# Replacements in a minibinder against an archaeal PRC-barrel protein

The target is a PRC-barrel domain-containing protein from Archaea.

Target sequence: MVKRLTNLTGIEIYTEDGCRVGELEDIVIDPENGKILGILIPKPSKKFLKRTNLDTESKIMLPYAAIKSIGDIVLVKNVVLGVKS

Starting minibinder sequence: SLIEAIIEIVRDVMASGDDPAMTEGEIAFLAFQLEFYVAPYFEAKRKPSSSEERRLRNRVKATFRLFGLSESDAERVFRRLIELLQ

Here is the predicted structure of the unmutated complex.
């Protein structure tokens, strides 16, 4: 069975080291080539925002290159955490 | 439109900057994130205060780091965004 859009809502997102990022809202695809550009996260966790220095109240878009895997959960590569705070 | 202006800013800066070439889709994707940051000011026709500007600059820098892009290109885009809000 292929995953439906409704099966994708509510999927949790974590960094490889266990920091909760948030909940998946949508996957963004380039219509010209069908490739995933990234994912949309409407309410990123404060811990993730602090570790990345994003300092925003807006939704965030994670580029596909930052994603380790998409499955029952989404794993985000630790390298996106960048340099220490 | 605001998004079209931001796309052009990103395209221009990245074409002459320090980072590898981006596809049009990648440019648009980054531009949408930046639109989330500036839309409140643009829609309200309000210039950010000095403290808001500093927060916006840091946010743009962090966004570029998340995308694997250089701080120098982040700074160039940030300056163009501030000009857009003037």

Binding has not been measured, and every structure and effect described here is a computed prediction.

## R65P

With the starting design as the template, R65P is predicted to leave binding about the same. Binder R65, in helix 3, hydrogen bonds to the backbone of target T52, whereas proline makes no lasting contact. Binder A62 and L66 also lose some packing. Since proline tends to disrupt helices as well, the contacts do not explain this tolerance. The template is unchanged.

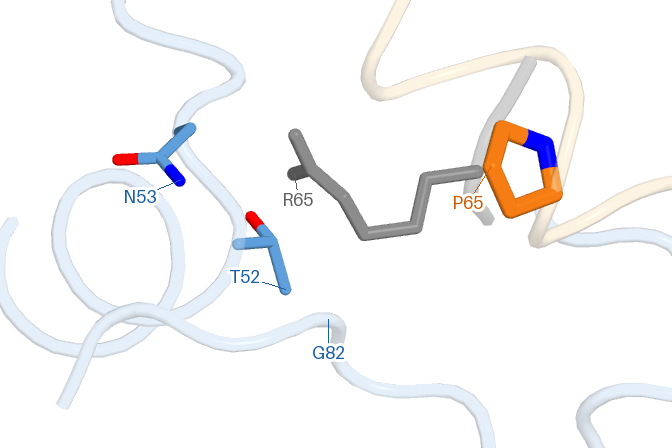
R65P near target T52, N53 and G82, with the old side chain in gray, the new one in orange and target residues in blue. Each close-up shows one of several predicted models, with close polar atoms joined by dashes; the text counts only contacts that most of the models share.

## N58E

N58E has little effect on predicted binding. Asparagine and glutamate at this helix 3 position both only graze target N53, so the added charge probably lies too far toward the rim to matter. The replacement is not kept.

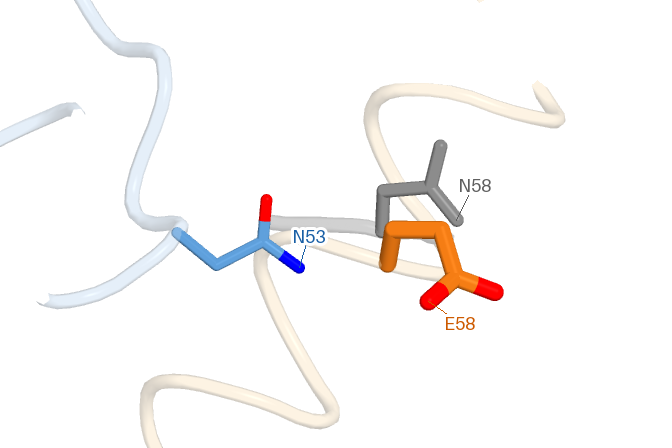
N58E beside target N53.

## Y37H

The Y37H mutant is predicted to diminish binding sharply. In helix 2, histidine rests against target T56 just as tyrosine does. However, binder Q33 loses its hydrogen bond to the backbone of target K59, while binder F36 and L66 gain contacts with target I60 and L54, respectively. The smaller, more polar ring may let the helix settle differently, at a cost the new packing cannot repay. Tyrosine stays.

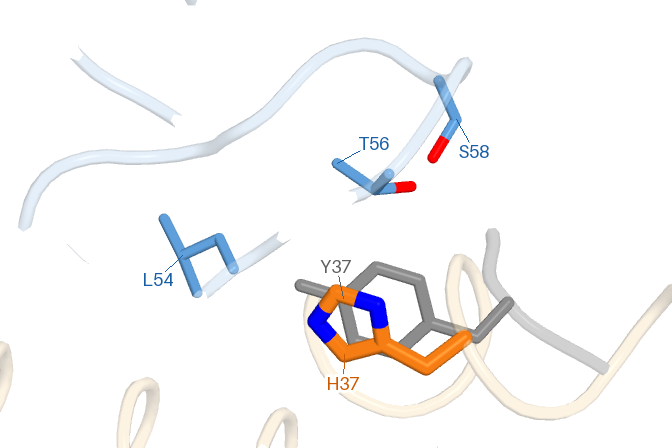
Y37H with target L54, T56 and S58.

## R55L/L66R

Together, R55L and L66R are predicted to diminish binding greatly, and the mutant cannot be placed reliably on the target. In helix 3 of the template, R55 forms a salt bridge with target D55, and L66 lies against the hydrophobic target residues L62, P63 and V80. Removing a charge pair and pushing a charge into a nonpolar patch could each be costly, but their effects cannot be separated here. Neither replacement is retained.

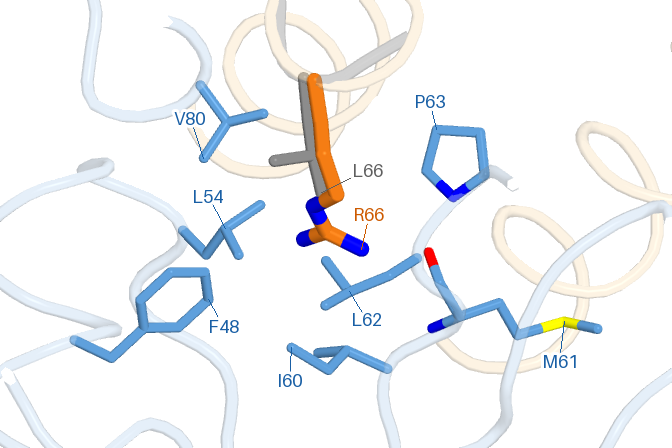
L66R, with the mutant superimposed on the template's pose, among target residues including L54, L62, P63 and V80.

## A62S

A62S is predicted to boost binding. Alanine at this helix 3 position touches target N53 and L54. Serine keeps the L54 contact and forms hydrogen bonds to the backbone of target T52 and N53, although binder L66 loses contact with target P63. The likely benefit is a hydroxyl that satisfies exposed backbone groups while taking up little extra room. This mutant becomes the template.

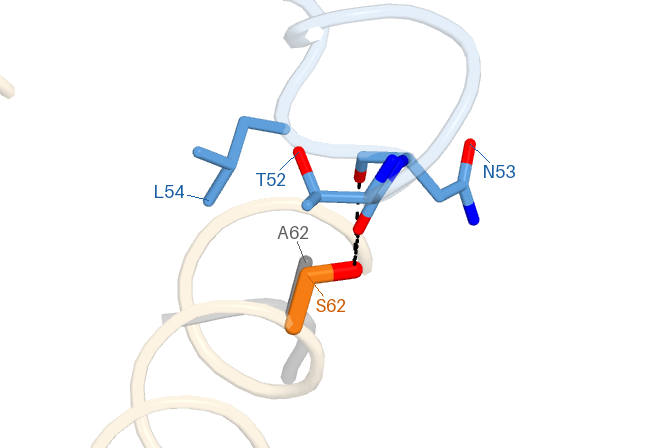
A62S alongside target T52, N53 and L54.

## L66M

On the new template, L66M is expected to diminish binding. Leucine now contacts target L54 and V80, and methionine keeps these while also reaching target L62. Other contacts shift in both directions: binder F36 gains target S58 but loses L40, binder R65 gains target G82, and binder Q33 loses its packing against target M61. The longer, more flexible side chain may unsettle the fit elsewhere, so extra reach need not help. The template keeps leucine.

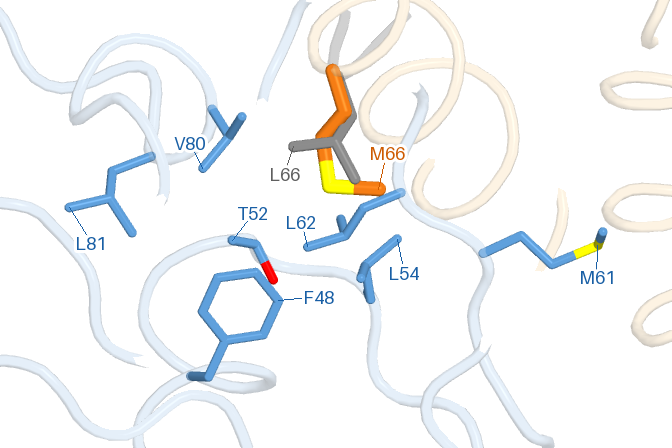
L66M amid target residues including T52, L54, L62 and V80.

## L66F

Predicted binding is greatly diminished by L66F. No dependable arrangement of the complex emerges, so the contacts of phenylalanine are unknown. A broad, rigid ring may not fit where leucine meets target L54 and V80, which suggests that hydrophobicity alone is not enough at this site. The mutant is set aside.

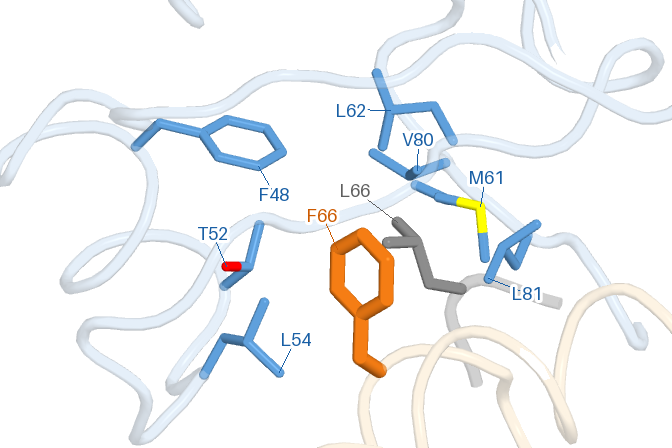
L66F with nearby target residues including F48, L54, L62 and V80.

## F29V

F29V is predicted to diminish binding by a large margin. From helix 2, binder F29 spreads across a mostly nonpolar surface formed by the target's strands, at V28, L37, G38, M61, L62 and P63. Valine reaches only L37 and M61 there, and binder Q33 also loses its packing against target M61. A short, branched side chain apparently leaves much of this surface uncovered. Phenylalanine is retained.

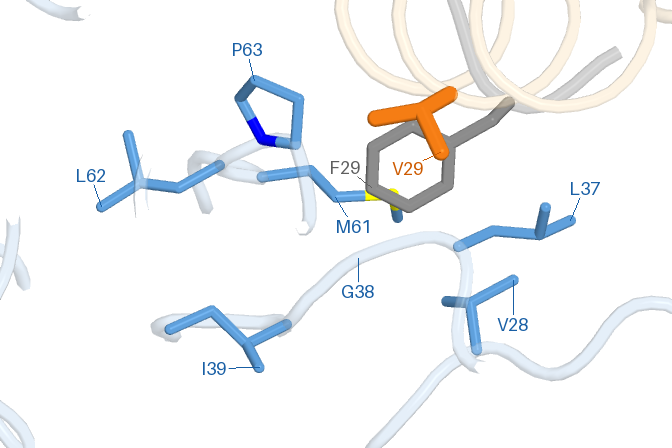
F29V facing target residues including V28, L37, G38 and M61.

## G25W/F32Y

The double replacement G25W/F32Y strongly diminishes predicted binding. Both sites lie in helix 2. Glycine 25 only skims target D30 and L37, whereas tryptophan lies against target D30, P31 and E32. Tyrosine 32 keeps the contact that phenylalanine makes with target M61.

Farther along the helix, binder Q33, F36 and Y37 lose packing against target M61, L40 and T56, respectively, though F36 gains target S58. The bulky tryptophan may lever the helix out of position, but a contribution from the tyrosine cannot be excluded. The template stands.

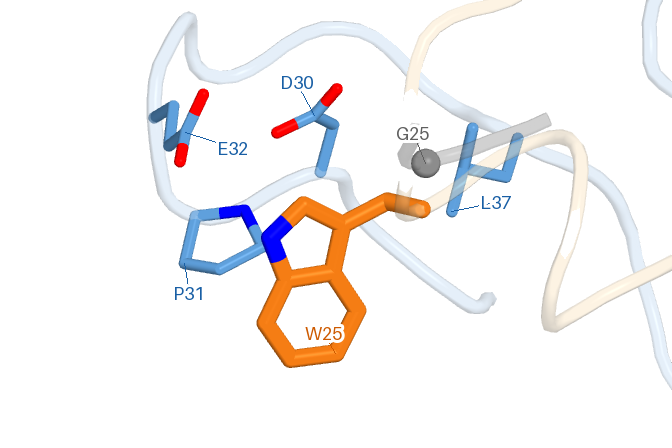
G25W near target D30, P31, E32 and L37.

## F29I

With F29I, binding is predicted to diminish steeply. Isoleucine touches target V28, L37 and M61 but misses G38, L62 and P63, and binder Q33 again loses packing against target M61. Although larger than valine, isoleucine seems unable to supply the breadth of the aromatic ring. It is not adopted.

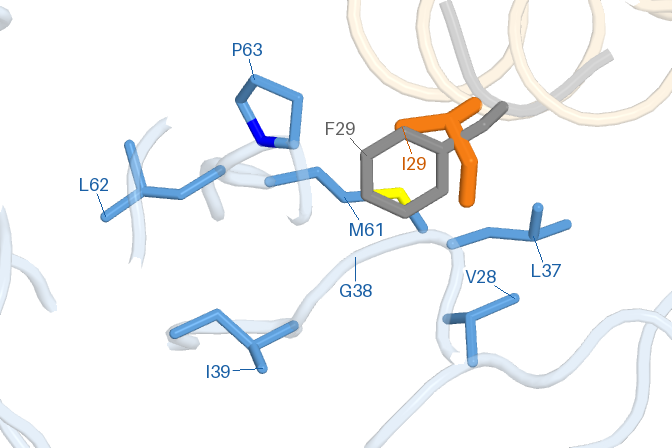
F29I against target residues including V28, L37, M61 and P63.

## R59N

A boost in binding is predicted for R59N. Arginine at this helix 3 position hydrogen bonds to the backbone of target L54 and D55 and leans on target T56. Asparagine keeps the bond to D55, trades the bond to L54 for packing, and no longer reaches T56. Meanwhile, binder F36, R55 and L66 gain packing against target S58, D55 and T52, respectively.

The shorter polar side chain may let this target loop sit more snugly against the binder, outweighing the lost hydrogen bond. R59N joins A62S in the template.

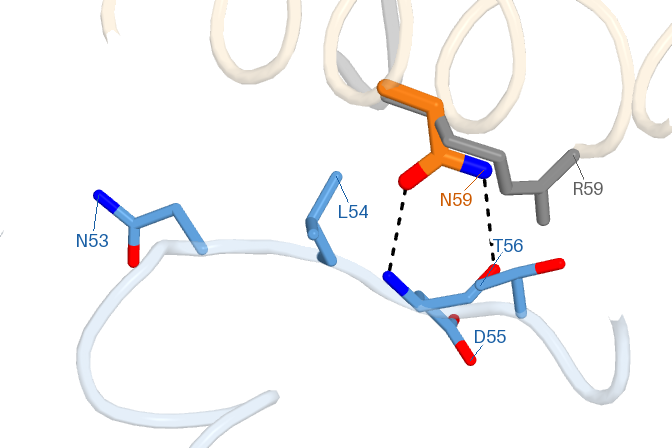
R59N beside target N53, L54, D55 and T56.

## F29I again

Repeated on the updated template, F29I is predicted to diminish binding, though less severely than before. Isoleucine now contacts only target L37 and M61, and binder F32 and F36 both lose touch with target M61. The change in helix 3 does not appear to remove the need for a broad side chain in helix 2, and F29 stays.

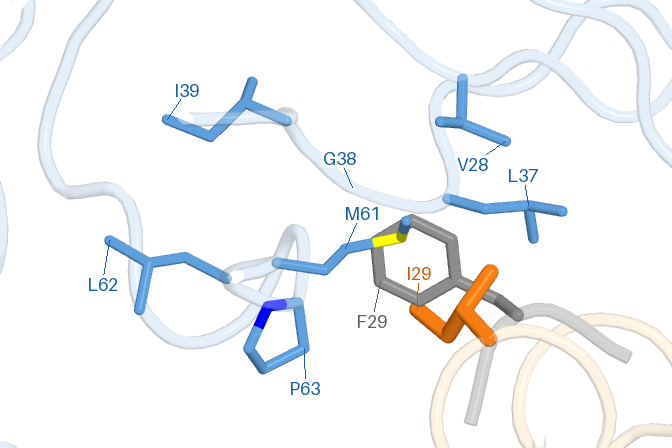
F29I with target residues including L37, G38, M61 and L62.

## F42I/L66I

The F42I/L66I mutant is predicted to boost binding. Binder position 42, in helix 2, has no persistent contact with the target as either residue. At position 66, isoleucine keeps leucine's current contacts with target T52 and V80 and adds target P63, which binder F29 ceases to touch.

Isoleucine branches closer to the backbone than leucine and may fit this patch better. However, F42I could act indirectly through the binder's own fold, so the gain belongs to the pair. Both replacements enter the template.

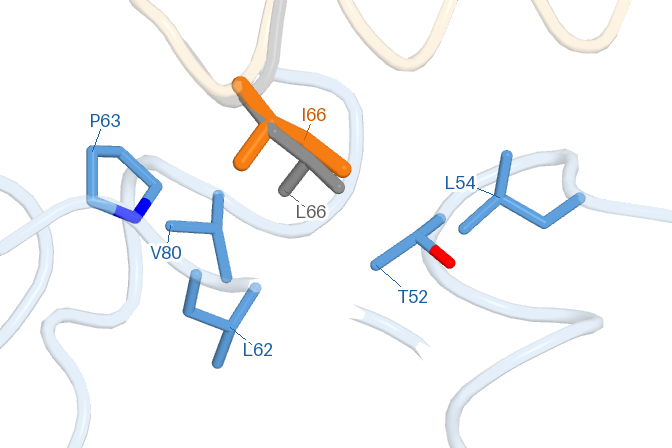
L66I among target T52, L54, L62, P63 and V80.

## F29L/Y37D

Combining F29L with Y37D is expected to diminish binding. Leucine 29 keeps target V28, L37 and M61 and gains P63, but gives up G38 and L62. Aspartate 37 scarcely reaches target T56, on which tyrosine rests. Binder F36 gains a backbone hydrogen bond to target S58, while binder F32 loses target M61 and binder Q33 loses its bond to target K59.

That last loss also accompanies Y37H, hinting that tyrosine helps to position Q33, although either replacement could be responsible here. Neither is carried forward.

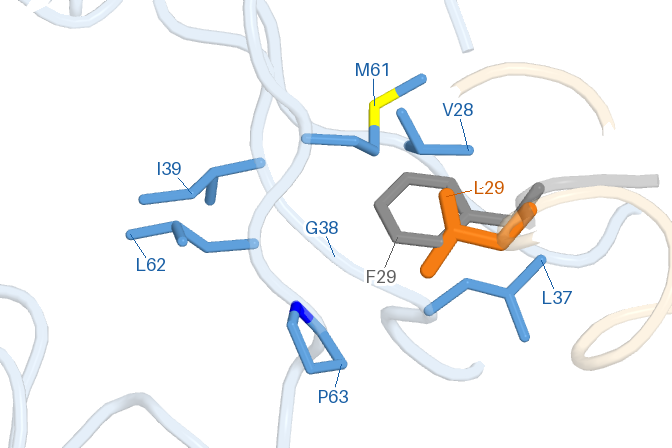
F29L opposite target residues including V28, L37, M61 and P63.

## F29N/F32G

For F29N/F32G, the prediction is diminished binding. Asparagine 29 retains only target L37, and glycine 32 has no side chain with which to reach target M61. Lost nonpolar coverage is a plausible cause, and glycine may also loosen the helix. The contacts do not explain why the penalty is milder than for F29V, which is made on an earlier template. Both phenylalanines remain.

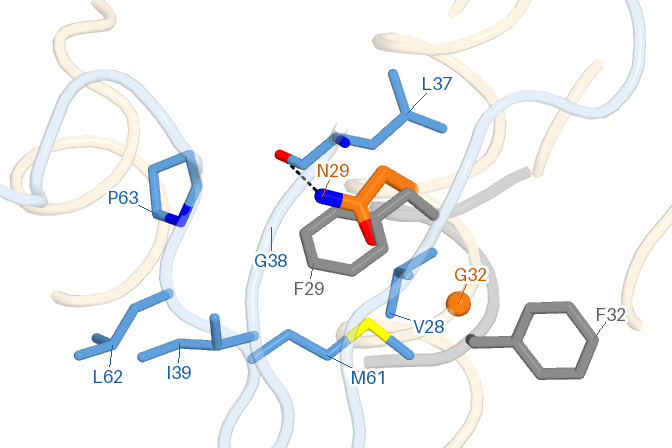
F29N/F32G with target residues including V28, L37, G38 and M61.

## F32Q

F32Q leaves predicted binding essentially unchanged. Glutamine lies against target M61 as phenylalanine does, and binder F29 regains contact with target P63. Position 32 therefore seems not to need an aromatic ring. With no clear gain, the template is kept.

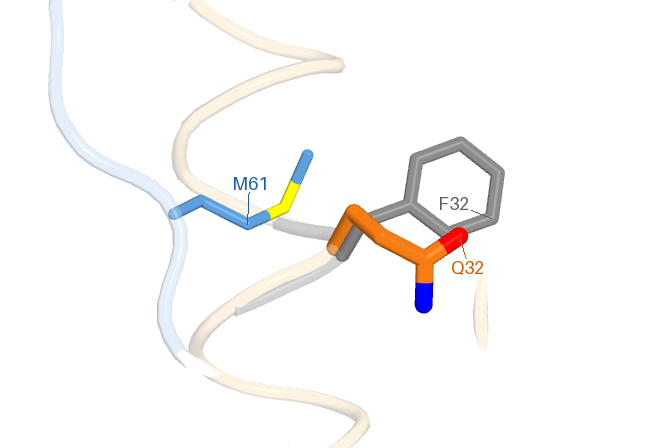
F32Q next to target M61.

## The design with F42I/R59N/A62S/L66I

The best design overall carries F42I/R59N/A62S/L66I. Together these replacements are predicted to boost binding greatly over the starting design, and the interface is modelled with confidence.

Final sequence: SLIEAIIEIVRDVMASGDDPAMTEGEIAFLAFQLEFYVAPYIEAKRKPSSSEERRLRNNVKSTFRIFGLSESDAERVFRRLIELLQ

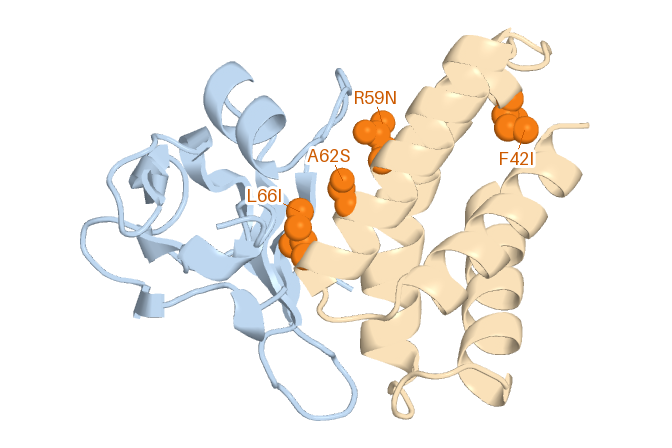
The whole final complex, with the target in pale blue, the binder in pale orange and the side chains of F42I/R59N/A62S/L66I as orange spheres.

## What the predictions favor for this target

Against the target's strands, the predictions favor broad nonpolar coverage from binder helix 2. Phenylalanine at position 29 covers the surface around target V28, L37 and M61, and every mutant with a smaller residue there fares worse. Binder Q33 hydrogen bonds to the backbone of target K59 and M61, and binder F36 lies over target L40 and M61, although neither is tested by replacement. Tyrosine is preferred at binder position 37, beside target T56, while position 32 accepts glutamine as well as phenylalanine.

Along the target segment from T52 to D55, the predictions favor short polar side chains from helix 3 that can bond to the backbone: asparagine at 59 and serine at 62. Binder position 66 suits a medium-sized, branched hydrophobic residue near target V80, either leucine or, in combination with F42I, isoleucine. Binder positions 58 and 65 tolerate the replacements tried.

The changes to avoid in the binder are a smaller side chain at 29, histidine at 37, and methionine or phenylalanine at 66. The predictions also disfavor R55L/L66R, G25W/F32Y, F29L/Y37D and F29N/F32G, though each is judged only as a pair.